# Mutating a nanobody against SecB

The target is the preprotein translocase subunit SecB from Acholeplasmataceae, possibly a single domain of it. The site combines a helical surface, bearing both acidic and hydrophobic side chains, with the start of the chain.

Target sequence: MKVLNTIIQTKKISIINHNLKGNFKMNPIYTKQLAKEDDFTYTLTLMFSVLNSETHPFPIDLTAHMSATFNFSEDSSEIDIENFLQLPAVQIIYPHLRSLISSVTASAYLQPLLLPLINPNLFQNV

Starting nanobody: QVQLQESGGGLVQAGGSLRLSCAASGSTGIILSMGWYRQAPGKQRELVAAILYSGRTYYANSVKGRFTISRDNAANTVYLQMNSLKPEDTAVYYCNVGLLGGYYDIVHYWGQGTQVTVSS

Predicted complex (target, then binder):
């Protein structure tokens, strides 16, 4: 199996600064969504969210969606495609998502938010 | 370079059991899948069982309930427990591993094959 083409896009970035002071614990949500475009074309979206709430106070609301569209060679098996979307696809997208979040928080004059080192199981299916 | 060492084949009576093993060694990197294929004389090579990166398993309909695939991640070894063997299970069994390549391709490596013969 070969990946013939990869298109990476930011699908969403949103930040709201609540200007809260103090020490806060992040309660993040990591999700992923898979769309089959055709037999050999798939879009995987990695989604990060953290939200200020009464139960989990946090100084910002931040939502970021980063997607990649993969075109696979026509000799690709369903097993190879499934395996690719579960691990390599996440590894390809994640640095872009991590960089986007760090850059946006830094540009907002906040302490840069750094996502953890990648764990393949970090993102739960929607 | 990846080397696959297969073992456990042989001759067995119908209704008997065999356990195949395949150890992957060398520059394996990330192993995305491990599995077993078989080829009987005059037939195309067919998938028997596979275990995916997630741990999800696949079985050919002809072996469901009789064969069990399992993996030892620490040893990079896949096993095929073959129970209730039938003469139609007679084939050369090939280990296959799918590895993540440097350009995010998936490259497949094959074992040399091990003969399984089930007598009446």
């Amino acid at each position: 199996m070969k990946v013939l083409n990869t298109i990476i896009q930011t699908k969403k970035i949103s930040i709201i600064n609540h200007n809260l002071k103090g020490n806060f614990k992040m309660n993040p949500i990591y999700t992923k969504q898979l769309a089959k475009e055709d037999d050999f074309t798939y879009t995987l979206t990695l989604m990060f969210s953290v939200l200020n709430s009464e139960t989990h106070p946090f100084p910002i609301d931040l939502t970021a969606h980063m997607s990649a569209t993969f075109n696979f060679s026509e000799d690709s098996s369903e097993i190879d495609i499934e395996n690719f979307l579960q691990l390599p696809a996440v590894q390809i997208i994640y640095p872009h998502l991590r960089s986007l979040i760090s850059s946006v928080t830094a540009s907002a004059y906040l302490q840069p938010l750094l996502l953890p080192l990648i764990n393949p199981n970090l993102f739960q299916n929607v | 370079q990846v080397q696959l060492q297969e073992s456990g084949g042989g001759l067995v009576q119908a209704g008997g059991s065999l356990r195949l093993s395949c150890a992957a060694s060398g520059s394996t990197g990330i192993i995305l899948s491990m599995g077993w294929y078989r080829q009987a004389p005059g037939k195309q090579r067919e998938l028997v069982a596979a275990i995916l990166y997630s741990g999800r398993t696949y079985y050919a309909n002809s072996v469901k309930g009789r064969f069990t695939i399992s993996r030892d991640n620490a040893a990079n070894t896949v096993y095929l427990q073959m129970n209730s063997l039938k003469p139609e299970d007679t084939a050369v069994y090939y280990c296959n591993v799918g590895l993540l390549g440097g350009y995010y391709d998936i490259v497949h490596y094959w074992g040399q094959g091990t003969q399984v013969t089930v007598s009446s």

None of these binders was made or tested, and all structures and binding effects are computed. Residues are numbered sequentially along each chain, without an antibody numbering scheme.

The nanobody's CDR1 and CDR2 loops meet the target's helical stretch from Ile79 to Pro88, while CDR3 also reaches target Met1, Lys2 and Ile92. Each design is compared with the reference, the best design so far, which is initially the starting nanobody. Mutated residues always belong to the binder.

## Thr57→Leu and Leu99→Ile

Neither Thr57 in CDR2 nor Leu99 in CDR3 touches the target consistently. The design scores above the start and becomes the reference. The new side chains also stay clear of the target, although binder Tyr53 now leans on target Asn83. Any benefit is probably indirect, perhaps through loop shape.

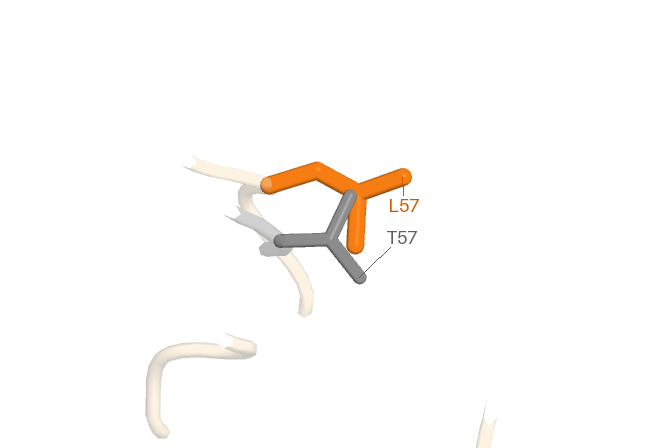
Thr57→Leu, with the old side chain gray, the new one orange and no target residue (blue in other close-ups) near enough to draw. Each close-up shows one of several predicted models, with close polar atoms joined by dashes; the text counts only contacts that most of the models share.

## Leu32→Ile and Ile106→Val

Leu32 in CDR1 rests against target Asn83 and Leu87, and its backbone hydrogen-bonds to Asn83. Ile106 in CDR3 lies against target Met1 and Asp80, with a backbone-to-backbone hydrogen bond to Met1.

The pair is predicted to diminish binding greatly and is dropped. Both hydrogen bonds survive, but Ile32 trades Leu87 for Pro88 and the shorter Val106 loses Asp80. Even conservative mutations may spoil a close fit, though either could be responsible.

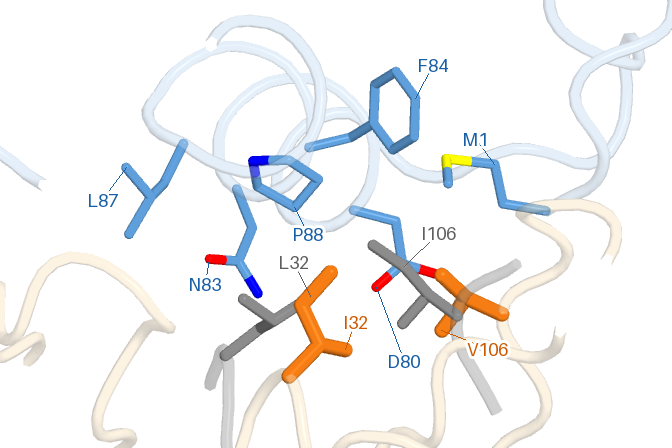
Leu32→Ile and Ile106→Val with target Met1, Asp80, Asn83, Phe84, Leu87 and Pro88.

## Leu32→Thr and Tyr104→Gly

Leu32 sits against target Asn83 and Leu87, while Tyr104 in CDR3 covers target Pro88 and Ile92. This design falls far behind in the prediction and is discarded. It has no reliable modelled placement, so its contacts are unknown. Stripping hydrophobic surface from both loops is a plausible cause.

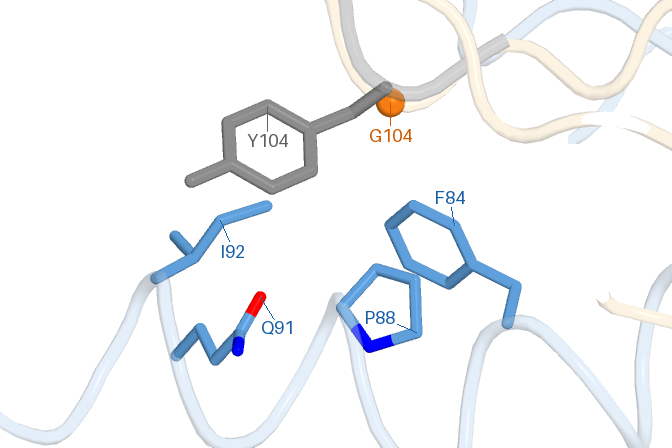
Tyr104→Gly with target Phe84, Pro88, Gln91 and Ile92.

## Tyr53→Gln and Tyr104→Val

Tyr53 in CDR2 contacts target Asn83 and Leu87, with a backbone hydrogen bond to Asn83. Tyr104 lies over target Pro88 and Ile92.

The result scores far below the reference, which stands. Gln53 retains only Leu87, and Val104 meets target Val3 and Phe84 in place of the tyrosine's partners. The extra polarity at 53, the shorter reach at 104, or both may be costly.

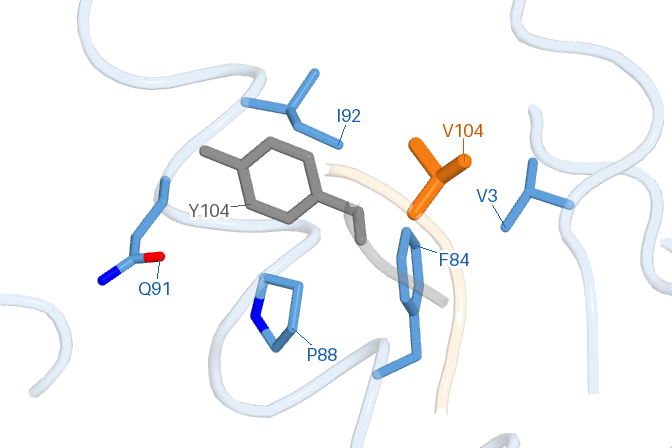
Tyr104→Val with target Val3, Phe84, Pro88, Gln91 and Ile92.

## Leu52→Met and Leu100→Glu

Leu52 in CDR2 nestles among target Ile79, Glu82 and Asn83, and Leu100 in CDR3 touches target Pro88. Predicted binding is about unchanged, and neither mutation is kept.

Met52 keeps only Ile79, while Glu100 still reaches Pro88. Elsewhere, binder Leu32 loses its hydrogen bond, but Leu47 and Ile106 pick up target Ile79 and Phe84, respectively. These gains and losses may cancel.

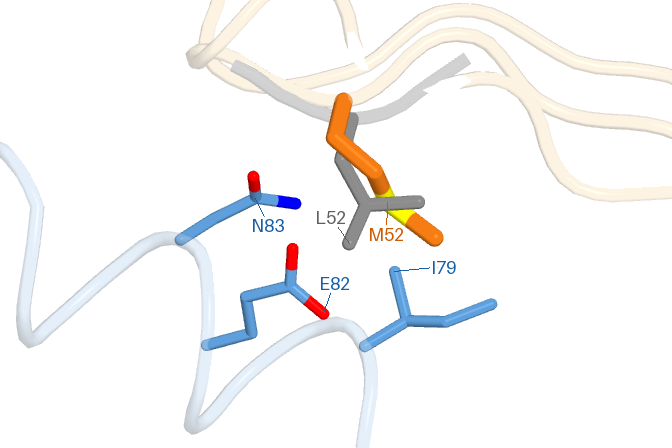
Leu52→Met with target Ile79, Glu82 and Asn83.

## Leu32→Phe and Ser33→Gly

Leu32 contacts target Asn83 and Leu87, and its neighbor Ser33 only grazes target Ile79 and Asn83. Together the mutations score far below the reference and are set aside. The binding pose is uncertain. The ring may be too bulky here, or glycine may loosen CDR1.

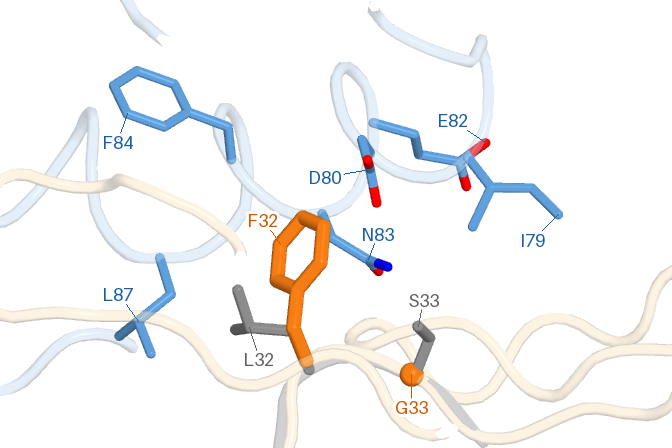
Leu32→Phe and Ser33→Gly, overlaid on the earlier design's pose, with target Ile79, Asp80, Glu82, Asn83, Phe84 and Leu87.

## Leu100→Gln and Asp105→Glu

In CDR3, Leu100 touches target Pro88 and Asp105 lies against target Lys2. These mutations are predicted to boost binding, and both enter the reference.

Gln100 keeps Pro88 and hydrogen-bonds to target Gln91, while Glu105 stays beside Lys2. Binder Tyr104 gains side-chain contact and a backbone-to-backbone hydrogen bond with target Val3, and Ile106 reaches target Phe84. CDR3 appears better seated along the start of the target chain, though the credit cannot be divided.

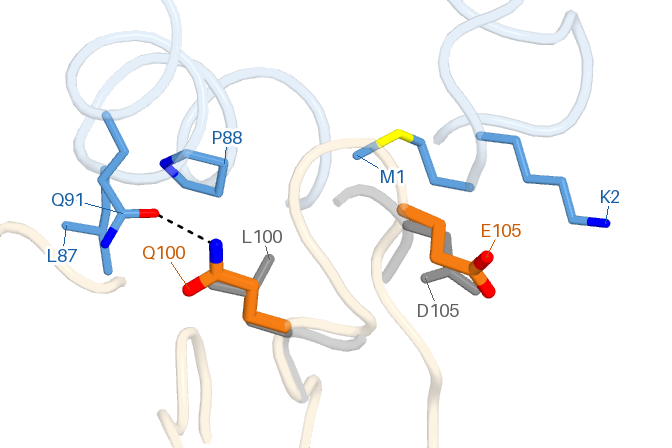
Leu100→Gln and Asp105→Glu with target Met1, Lys2, Leu87, Pro88 and Gln91.

## Leu32→Thr and Arg56→Tyr

Leu32 now touches target Asn83, Leu87 and Pro88, and Arg56 in CDR2 forms a salt bridge with target Glu82. The design comes out far behind in the prediction and is not retained. No dependable pose emerges, but threonine offers less hydrophobic surface and tyrosine cannot supply a positive charge, so both may contribute.

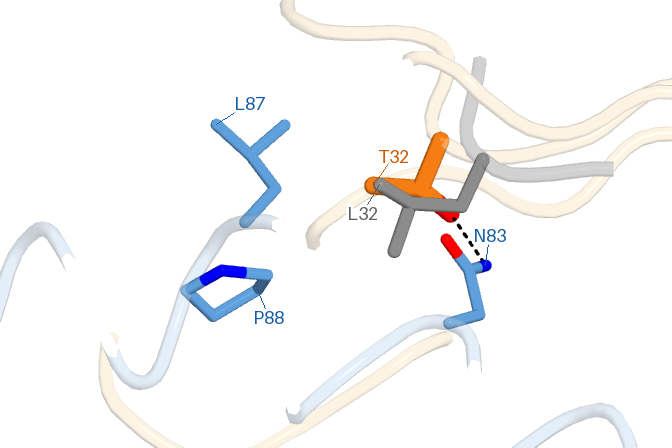
Leu32→Thr with target Asn83, Leu87 and Pro88.

## Ser33→Asp and Tyr103→His

Ser33 brushes target Asn83, and Tyr103 in CDR3 only skims target Phe84, Pro88 and Ile92. This design scores level with the reference and does not replace it.

His103 remains peripheral. Asp33 hydrogen-bonds to Asn83 but sits near the like charge of target Asp80, and binder Leu32 loses its own bond to Asn83. These costs may offset the new bond.

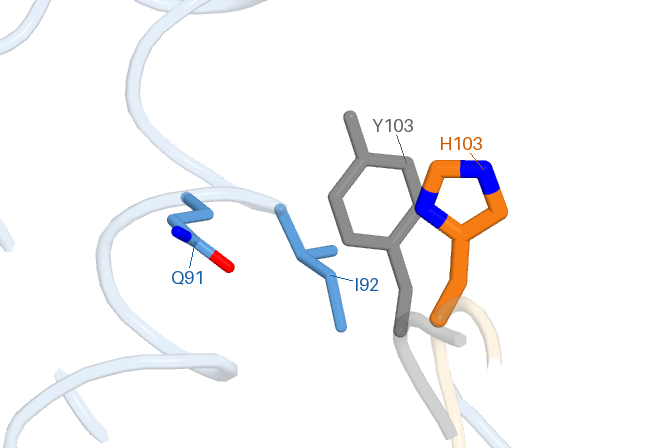
Tyr103→His with target Gln91 and Ile92.

## Tyr53→Asp and Tyr103→Arg

Tyr53 rests against target Gln86 and Leu87 and hydrogen-bonds through its backbone to Asn83, whereas Tyr103 lies at the fringe. Predicted binding diminishes sharply, so the reference stays.

Asp53 loses that bond and scarcely reaches Asn83 or Leu87, and neighboring contacts also go. Arg103 remains marginal. A short, charged side chain probably suits the surface around Leu87 poorly, although arginine may share the blame.

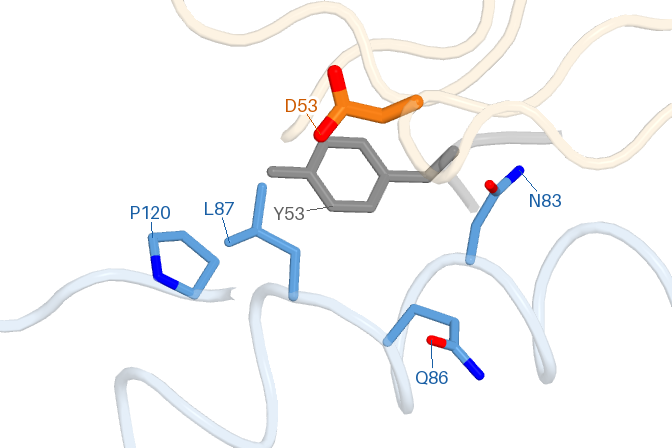
Tyr53→Asp with target Asn83, Gln86, Leu87 and Pro120.

## Tyr103→Phe and His108→Arg

Tyr103 has only glancing contacts, while His108 in CDR3 lies against target Asp80 and hydrogen-bonds to it. The pair scores far below the reference and is left behind.

Phe103 stays at the edge. Arg108 forms a salt bridge with Asp80 in place of histidine's close fit, and binder Leu32 loses its hydrogen bond. These contacts do not readily explain so large a drop, but they show that a new salt bridge need not improve a design.

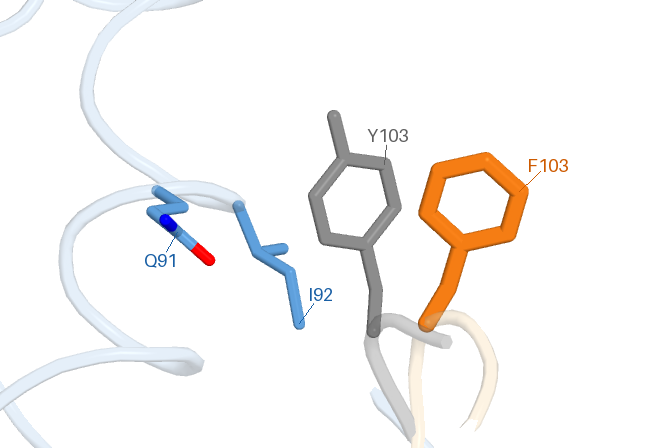
Tyr103→Phe with target Gln91 and Ile92.

## Ile30→Pro and Arg56→Tyr

Ile30 in CDR1 touches target Leu87, and Arg56 pairs with target Glu82. The prediction puts this design far behind, and neither mutation carries forward.

Pro30 has no lasting target contact, Tyr56 hardly reaches Glu82, and binder Tyr53 loses its hydrogen bond to Asn83. The missing salt bridge is a likely factor, though proline could also distort CDR1.

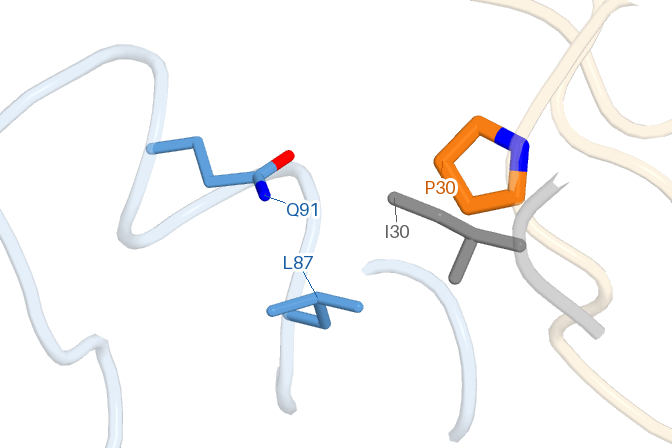
Ile30→Pro with target Leu87 and Gln91.

## Tyr53→Val and Tyr103→Pro

Tyr53 contacts target Gln86 and Leu87, with its backbone bonded to Asn83, and Tyr103 skirts the interface. This design comes out ahead in the prediction and becomes the reference.

Val53 preserves those interactions and also fits against Asn83, while Pro103 stays peripheral. Binder Leu47, in the framework, gains target Ile79, although the Ile30 contact and the Gln100 hydrogen bond disappear. A compact hydrophobic residue may suit position 53 where glutamine and aspartate seem not to, and proline may stiffen CDR3. Neither effect is isolated.

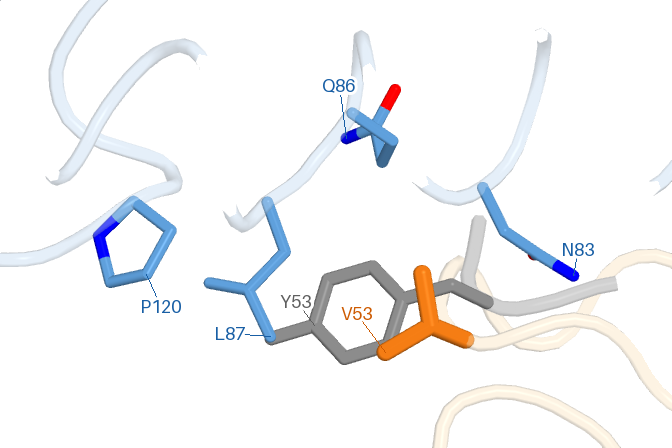
Tyr53→Val with target Asn83, Gln86, Leu87 and Pro120.

## Tyr104→Glu and Ile106→Met

Tyr104 lies against target Val3, Thr6 and Ile92, and Ile106 against target Met1, Asp80 and Phe84. Their backbones hydrogen-bond to Val3 and Met1, respectively. The mutations are predicted to diminish binding substantially and are dropped.

Both backbone bonds persist, and Glu104 even hydrogen-bonds to Thr6. However, it places a charge beside hydrophobic Val3 and Ile92, while Met106 exchanges Phe84 for Asn83. Poorer hydrophobic fit probably outweighs the added bond.

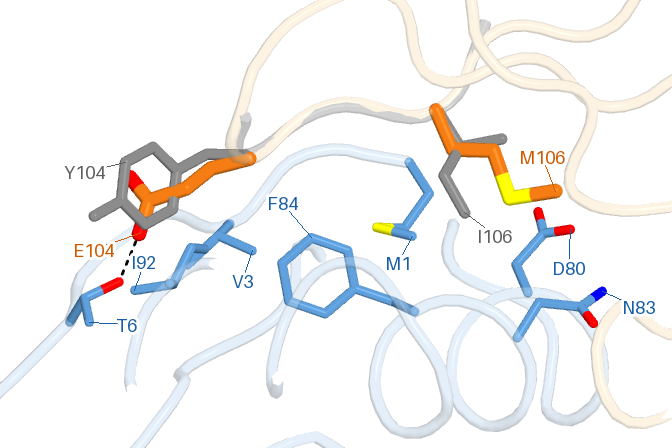
Tyr104→Glu and Ile106→Met with target Met1, Val3, Thr6, Asp80, Asn83, Phe84 and Ile92.

## Tyr104→Gln and His108→Val

Tyr104 spans target Val3, Thr6 and Ile92, and His108 hydrogen-bonds to target Asp80. The design scores far below the reference and is discarded. Its pose is too uncertain to interpret, but glutamine lacks the aromatic ring and valine's side chain cannot hydrogen-bond to Asp80.

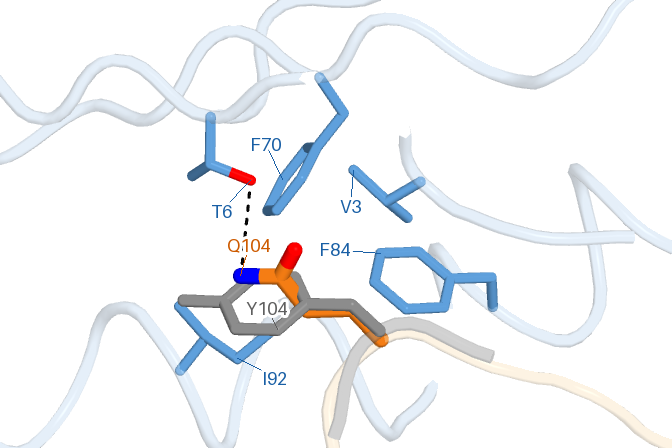
Tyr104→Gln with target Val3, Thr6, Phe70, Phe84 and Ile92.

## What the predictions favor

The best design carries Tyr53→Val, Thr57→Leu, Leu99→Ile, Leu100→Gln, Tyr103→Pro and Asp105→Glu. It scores far above the start, with a confidently modelled interface.

Final nanobody: QVQLQESGGGLVQAGGSLRLSCAASGSTGIILSMGWYRQAPGKQRELVAAILVSGRLYYANSVKGRFTISRDNAANTVYLQMNSLKPEDTAVYYCNVGIQGGPYEIVHYWGQGTQVTVSS

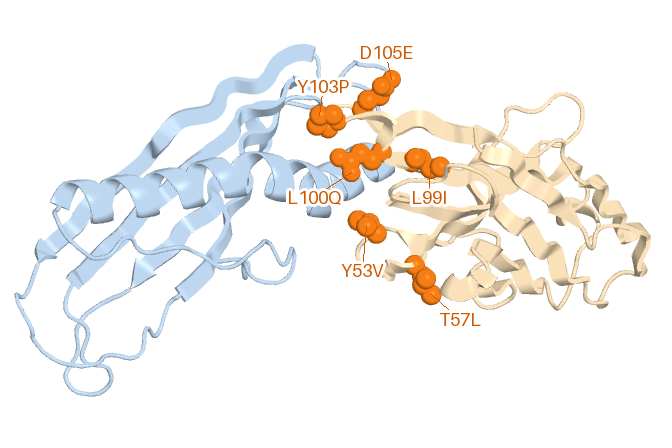
The final complex, with the target pale blue, the binder pale orange and side chains that differ from the start as orange spheres.

Because mutations come in pairs, each positional preference is an inference. Along the helical surface, the predictions favor leucine at binder position 32 and a hydrophobic residue such as valine at 53. Both lie against target Asn83 and Leu87, with backbones bonded to Asn83. Binder Leu47 and Leu52 cover target Ile79, and Arg56 supplies a positive charge for target Glu82.

In CDR3, the predictions favor aromatic Tyr104 and branched Ile106, whose backbones pair with target Val3 and Met1 while their side chains reach Ile92 and Phe84. Glu105 sits beside target Lys2, and His108 hydrogen-bonds to target Asp80. Positions 100 and 103 appear more tolerant.

The changes to avoid are polar side chains at 53, loss of the ring at 104, and replacement of Leu32, Arg56, Ile106 or His108. On this target, an added hydrogen bond or salt bridge is not expected to make up for a poorer fit.